Q: My target is a thioredoxin family protein from Micrococcales: MGENEAMAHLNLTEADIDSTAQENPLVVLYFWAPWCAPCKQFGPIFEEVAGRHSDVVFAKVNADDNPGAIERFGVKSIPTIVILKGGDPVYNEAGVMNDLSFDTLVRMVGA

My starting design is a 75-residue minibinder: QSDRATEQRITRLLLRGFDRKVERIEKEAGEDGELSEEDLEEIERIQEEMAEAYRKWRNDEEARELLEAFLEANQ

Computed backbone of the complex, before any changes:
């Protein structure tokens, strides 16, 4: 996959999540939708942090297009970040984070 | 699974601690709210401390077991 060149993230569907998690030790999933107003605030933060961690897969998952993923991860509201480490969910929280907090989160779970 | 839930709780606690330390630094910055180079260096040190603390809790089975017992008792 040609991730992290012009844009620092992937766009995944529910069908791609398992294979991506098998191929990559750390995967950060960002659940979003075009109608999500708080996603306007968090989207740029997600992109900025993704650019700082080229060894980590950052992926957007459109909630409208992926109801199976929403159900699978128990996503109740968006934006939500789910982090998979070795394919296992180690973080699952809704809400907007600032860039320092999100960057620190990725550093911690990657450690 | 309890290991995943405990890891998420540890992560929240550490991130909360990071946020509080940074908030303090930001409040103590000048009235314009600009962070000095020294403040930015301190924030990076705190990030490293959080990553090290996370790694220590993950790799130290005795410390992890004690934390898990504490969290279970205080649910």
């Amino acid at each position: 996959m040609g991730e992290n060149e012009a844009m620092a993230h992937l766009n995944l569907t529910e069908a791609d999540i398992d294979s991506t998690a098998q191929e990559n030790p750390l995967v950060v999933l960002y659940f979003w939708a075009p109608w999500c107003a708080p996603c306007k605030q968090f989207g740029p933060i997600f992109e900025e942090v993704a650019g700082r961690h080229s060894d980590v897969v950052f992926a957007k998952v459109n909630a409208d297009d992926n109801p199976g993923a929403i159900e699978r991860f128990g996503v109740k509201s968006i934006p939500t970040i789910v982090i998979l480490k070795g394919g296992d969910p180690v973080y699952n929280e809704a809400g907007v984070m600032n860039d320092l907090s999100f960057d620190t989160l990725v550093r911690m779970v990657g450690a | 699974q309890s290991d995943r839930a405990t890891e998420q709780r540890i992560t929240r606690l550490l991130l909360r601690g990071f946020d509080r330390k940074v908030e303090r630094i930001e409040k103590e910055a000048g009235e314009d709210g600009e962070l000095s180079e020294e403040d930015l260096e301190e924030i990076e040190r705190i990030q490293e401390e959080m990553a090290e603390a996370y790694r220590k809790w993950r790799n130290d089975e005795e410390a992890r077991e004690l934390l898990e017992a504490f969290l279970e008792a205080n649910q």

How does it sit?

A: Its first helix lies along the target's strand from Pro89 to Glu93, and its first two helices meet the target's helix from Leu100 to Val109. Residues numbered 85 or above are the target's here; the others are the binder's. All structures and outcomes are computed predictions, so experiments might show something different.

Q: I'm worried that glutamate in place of Asp19, with asparagine in place of Gln47, might wreck binding. Should I be?

A: Yes, binding is predicted to worsen, so the starting design remains the parent, the one we build on. Glu19 still hydrogen-bonds to target Ser101. Asn47 keeps the bond to Thr104 but loses Asp103, probably because it is shorter.

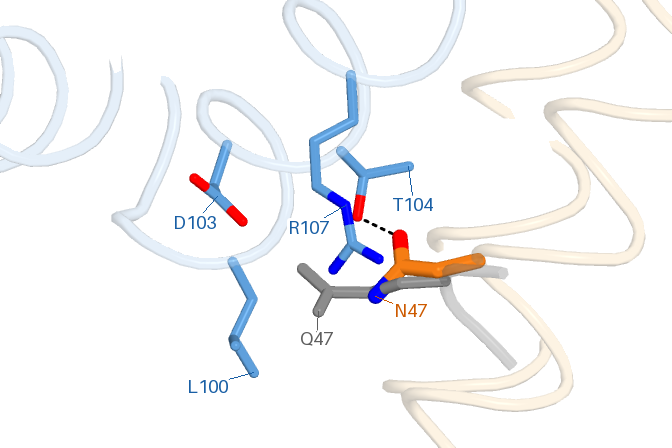
Asparagine (orange) in place of Gln47 (gray), with target Asp103, Thr104 and Arg107 in blue. Throughout, dashed lines are the polar contacts of just the one model drawn; a bond that most other predictions lack is treated as absent in the text.

Q: My colleague thinks asparagine in place of Arg4, with lysine in place of Ile43, weakens binding. Is that true?

A: Yes, predicted binding is far weaker. Position 4 loses its salt bridge to target Asp88 and rests on Pro89, while Lys43 brings a charge beside hydrophobic Leu100. Either could hurt.

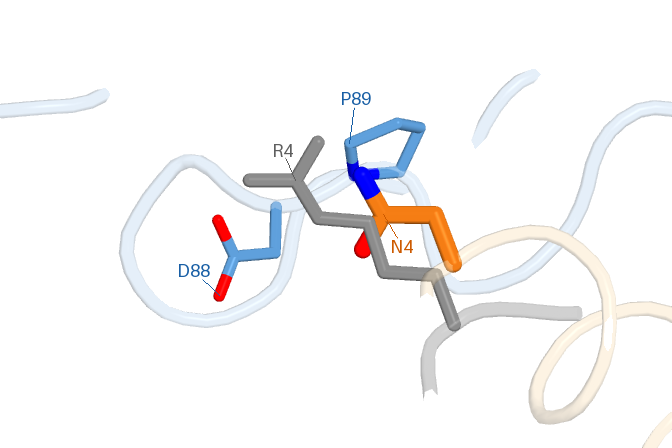
Asparagine in place of Arg4, with target Asp88 and Pro89.

Q: Which way does affinity move with lysine in place of Arg4, phenylalanine in place of Glu7 and isoleucine in place of Gln8?

A: Sharply downward, in the prediction. Lys4 loses the Asp88 salt bridge despite keeping the charge, Phe7 only grazes Val90, and the Ile8 side chain cannot replace glutamine's hydrogen bond to the target's Asn92 backbone.

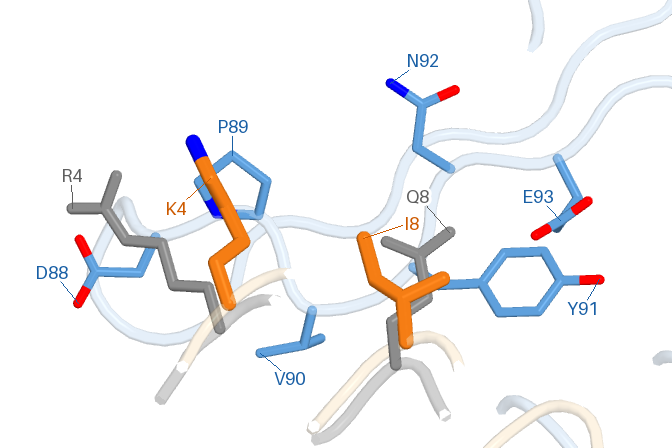
Isoleucine in place of Gln8 and lysine in place of Arg4, with target Asp88 through Glu93.

Q: Should I worry about serine in place of Gln8 and alanine in place of Glu61?

A: Yes, this mutant is predicted to bind less well. Gln8 lies against target Tyr91 and bonds to the Asn92 backbone, whereas the smaller serine only skims the strand here. Position 61 has no lasting contact either way.

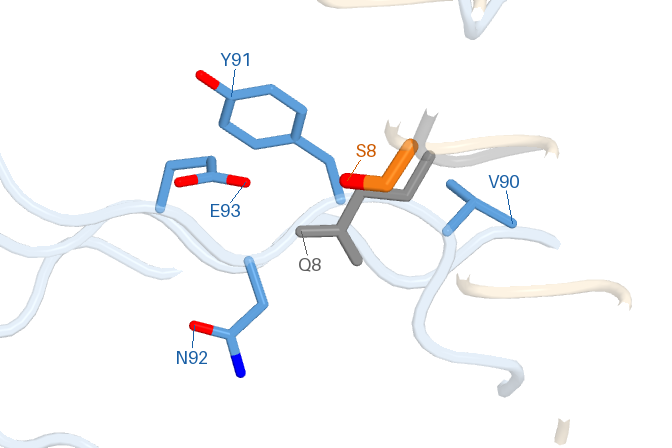
Serine in place of Gln8, with target Val90 through Glu93.

Q: Is my colleague right to expect poorer binding from glutamate in place of Leu15 and phenylalanine in place of Ala51?

A: Yes, predicted binding is much poorer. The mutant cannot be placed reliably, so its contacts are unknown. In the parent, Leu15 nestles among target Ser101, Thr104, Leu105 and Met108, where burying a charge is probably costly. Phe51 might also crowd the target's helix.

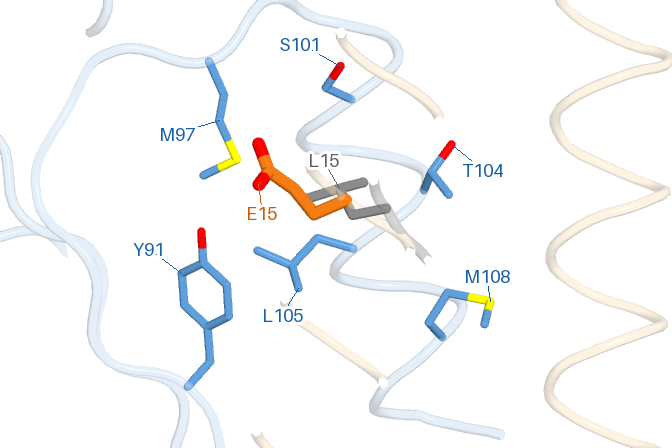
Glutamate in place of Leu15, with target Ser101, Thr104, Leu105 and Met108.

Q: Predict the affinity shift for methionine in place of Gln8, asparagine in place of Phe18 and threonine in place of Met50.

A: Downward; affinity is expected to drop. Met8 touches the target's strand but loses the backbone bond. Asn18 hydrogen-bonds to Thor104 but gives up the ring's contacts with Leu100 and Ser101. Thr50 keeps methionine's partners.

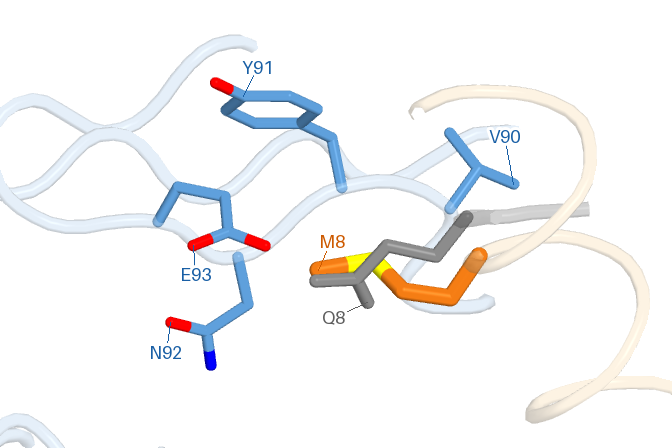
Methionine in place of Gln8, with target Tyr91 and Asn92.

Q: Could isoleucine in place of Thr11 and arginine in place of Glu26 spoil binding?

A: No, predicted binding improves, and this mutant becomes the parent. Threonine touches only target Tyr91, while isoleucine also reaches Val90, Met108 and Val109, apparently filling a hydrophobic patch between strand and helix. Arg26 merely brushes Leu100, though its share cannot be separated.

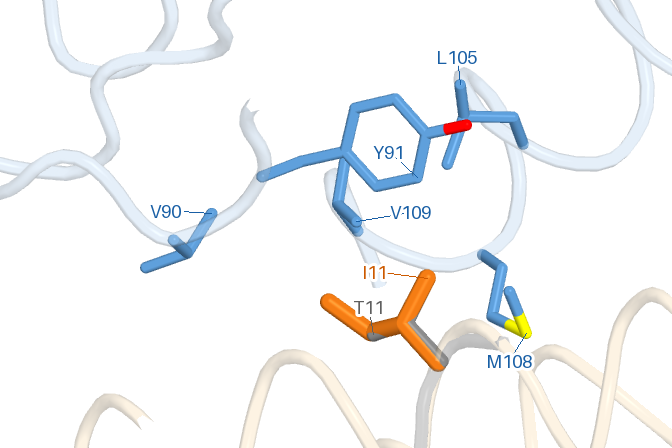
Isoleucine in place of Thr11, with target Val90, Tyr91, Met108 and Val109.

Q: My colleague expects weaker binding with leucine in place of Arg4, serine in place of Gln8 and phenylalanine in place of Leu35. Do you agree?

A: No, modelled binding is stronger, and all three carry forward. Leu4 trades the Asp88 salt bridge for contact along target Pro89 to Asn92. Ser8 keeps the Asn92 backbone bond this time, suggesting that its fit depends on its neighbours. Phe35 grazes Leu100.

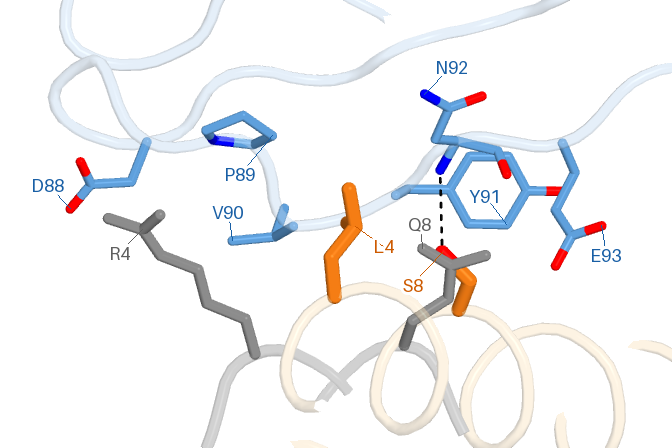
Serine in place of Gln8 and leucine in place of Arg4, with target Asp88 through Glu93.

Q: Where does affinity go with glutamate in place of Asp3, glutamine in place of Gly17 and arginine in place of Leu66?

A: Upward, by prediction, making this the parent. None of these positions holds onto the target before or after, so direct contacts don't explain it. Replacing glycine may steady the first helix; elsewhere, Phe18 gains target Ser101, and Phe35 takes over from Val22 against Leu100.

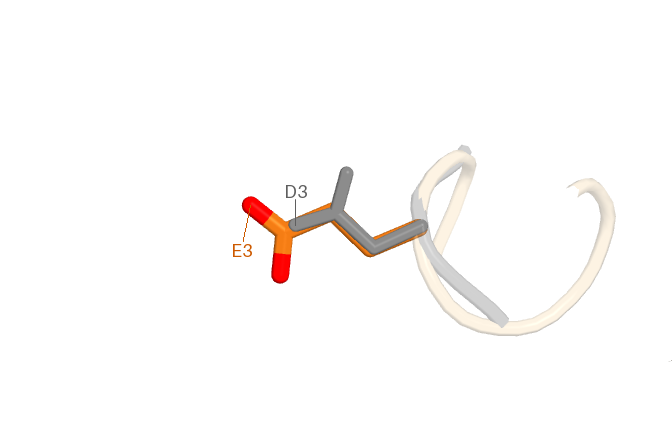
Glutamate in place of Asp3.

Q: Should I fear threonine in place of Ile10, glutamate in place of Asp39 and alanine in place of Glu62?

A: No, predicted binding is about the same, and the parent stays. These positions make no steady contact with the target in either design.

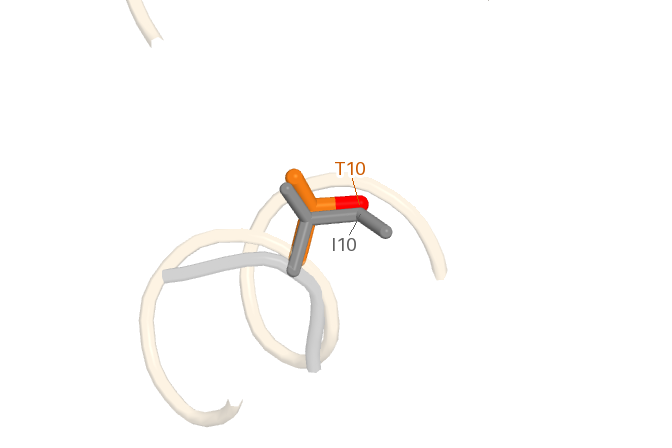
Threonine in place of Ile10.

Q: Does alanine in place of Glu38, with leucine in place of Ile46, weaken binding, as my colleague suspects?

A: No, computed binding is comparable, and neither is kept. Both positions are on the second helix, and neither old nor new side chains engage the target.

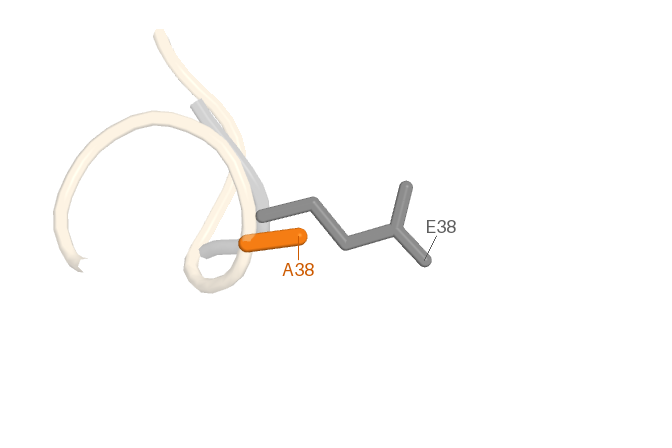
Alanine in place of Glu38.

Q: In which direction do arginine in place of Lys27 and alanine in place of Glu61 shift affinity?

A: Neither; expected affinity is essentially unchanged, so the parent stands. Both lie outside the interface, and position 27 keeps its charge.

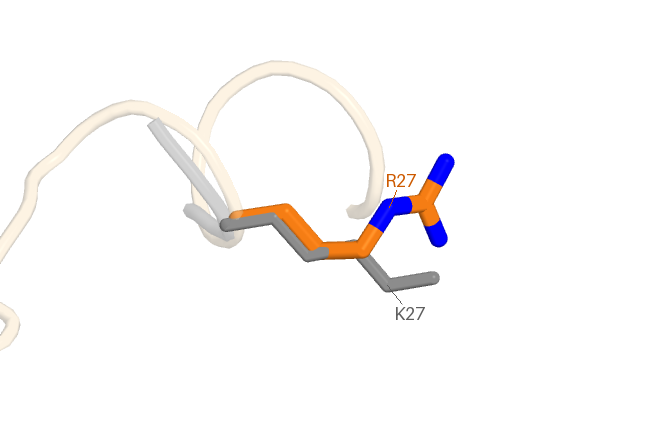
Arginine in place of Lys27.

Q: I'm uneasy about tyrosine in place of Glu7, histidine in place of Arg9 and arginine in place of Ile43. Should I be?

A: Yes, predicted binding worsens. Tyr7 still meets target Val90, and His9 loses a faint touch on Glu93. Arg43 stays against Leu100 while Phe35 loses its hold there. As with lysine, charge may suit this spot poorly, but neither mutant isolates it.

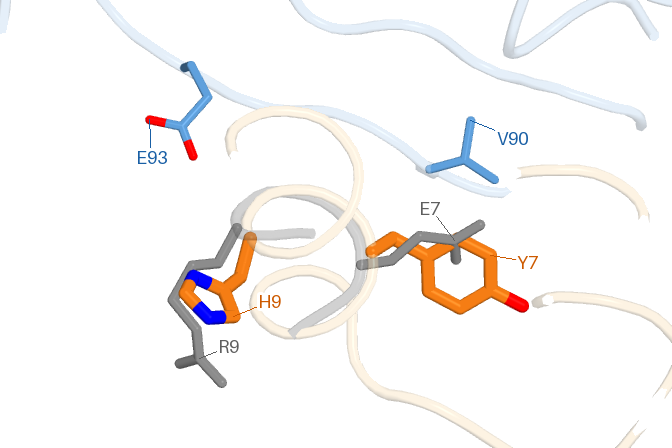
Tyrosine in place of Glu7 and histidine in place of Arg9, with target Val90 and Glu93.

Q: My colleague thinks glutamate in place of Gln1 and arginine in place of Thr6 give a poorer binder. Your opinion?

A: No, it is predicted to bind more strongly and becomes the parent. Neither position steadily contacts the target before or after. Binder Arg12 now rests against its salt-bridge partner Glu93, but the cause of the gain is unclear.

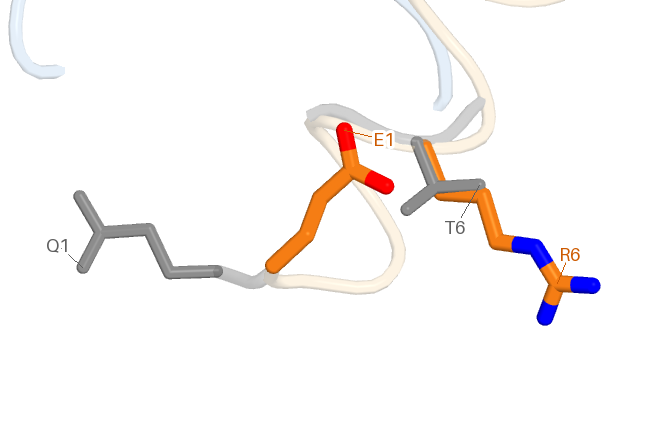
Glutamate in place of Gln1 and arginine in place of Thr6, with the old binder laid onto the new pose.

Q: Which way does affinity shift with serine in place of Leu4, proline in place of Ala51 and leucine in place of Ala53?

A: Neither way; predicted affinity is similar, and the parent is retained. Ser4 exchanges leucine's broad contact for a hydrogen bond to the target's Pro89 backbone, and Ser8 adds bonds to the strand. Pro51 settles against Met108 as Ile11 leaves it, and Leu53 stays off the target. Gains and losses may cancel.

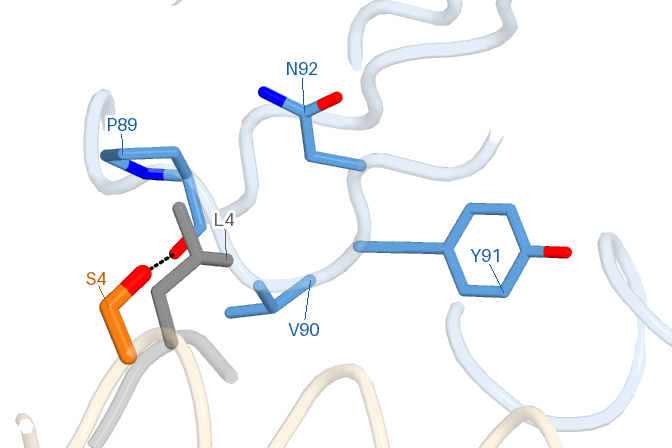
Serine in place of Leu4, with target Pro89 through Asn92.

Q: Might tryptophan in place of Phe18 and tyrosine in place of Phe35 damage binding?

A: Yes, it is predicted to weaken. Trp18 keeps the same partners, but Tyr35 hardly reaches target Leu100. Asp19 loses its hydrogen bond to Ser101, and Gln47 those to Asp103 and Arg107, perhaps because the larger rings nudge the helices apart.

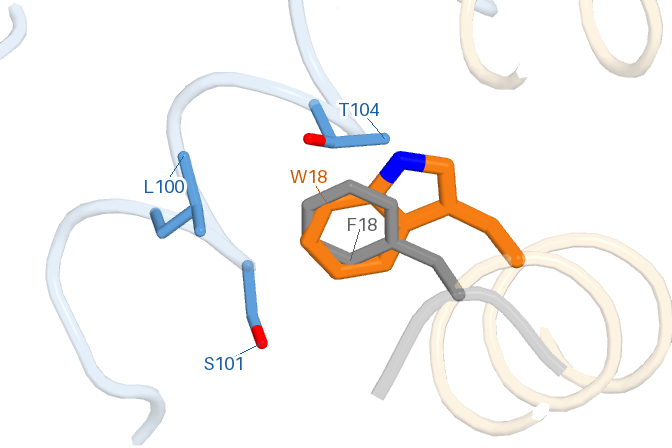
Tryptophan in place of Phe18, with target Leu100, Ser101 and Thr104.

Q: Which design is best overall?

A: The current parent, with a confidently modelled interface and far better predicted binding than the start. It carries Glu1, Glu3, Leu4, Arg6, Ser8, Ile11, Gln17, Arg26, Phe35 and Arg66: ESELARESRIIRLLLRQFDRKVERIRKEAGEDGEFSEEDLEEIERIQEEMAEAYRKWRNDEEARERLEAFLEANQ

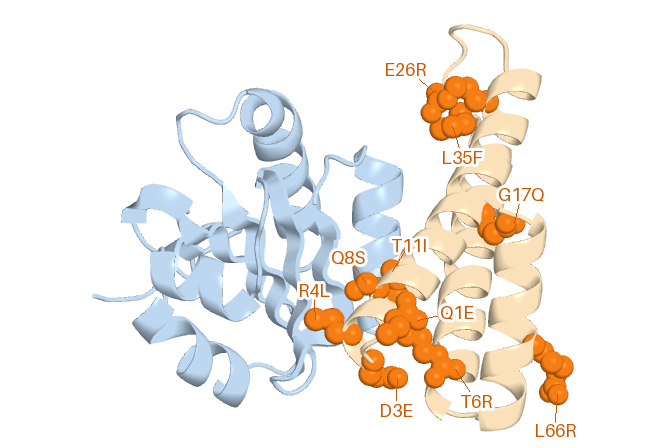
The final complex, with the target pale blue, the binder pale orange and side chains that differ from the start as orange spheres.

Q: What does this target want from a binder?

A: The predictions favor a hydrophobic centre: Ile11, Leu14, Leu15 and Tyr54 around target Met108, and Phe18, Phe35 and Ile43 around target Leu100. Along the strand, they favor a side chain at position 8 that bonds to the Asn92 backbone, with leucine at position 4, although serine there is tolerated alongside other mutations. Polar partners complete the interface: Arg12 for Glu93, Asp19 for Ser101, and Gln47 for Asp103, Thor104 and Arg107.

They argue against charge at positions 15 and 43, a small polar residue or a bigger ring at 18, and a shorter side chain at 47. Every mutant combines mutations, so these preferences for single positions remain inferences.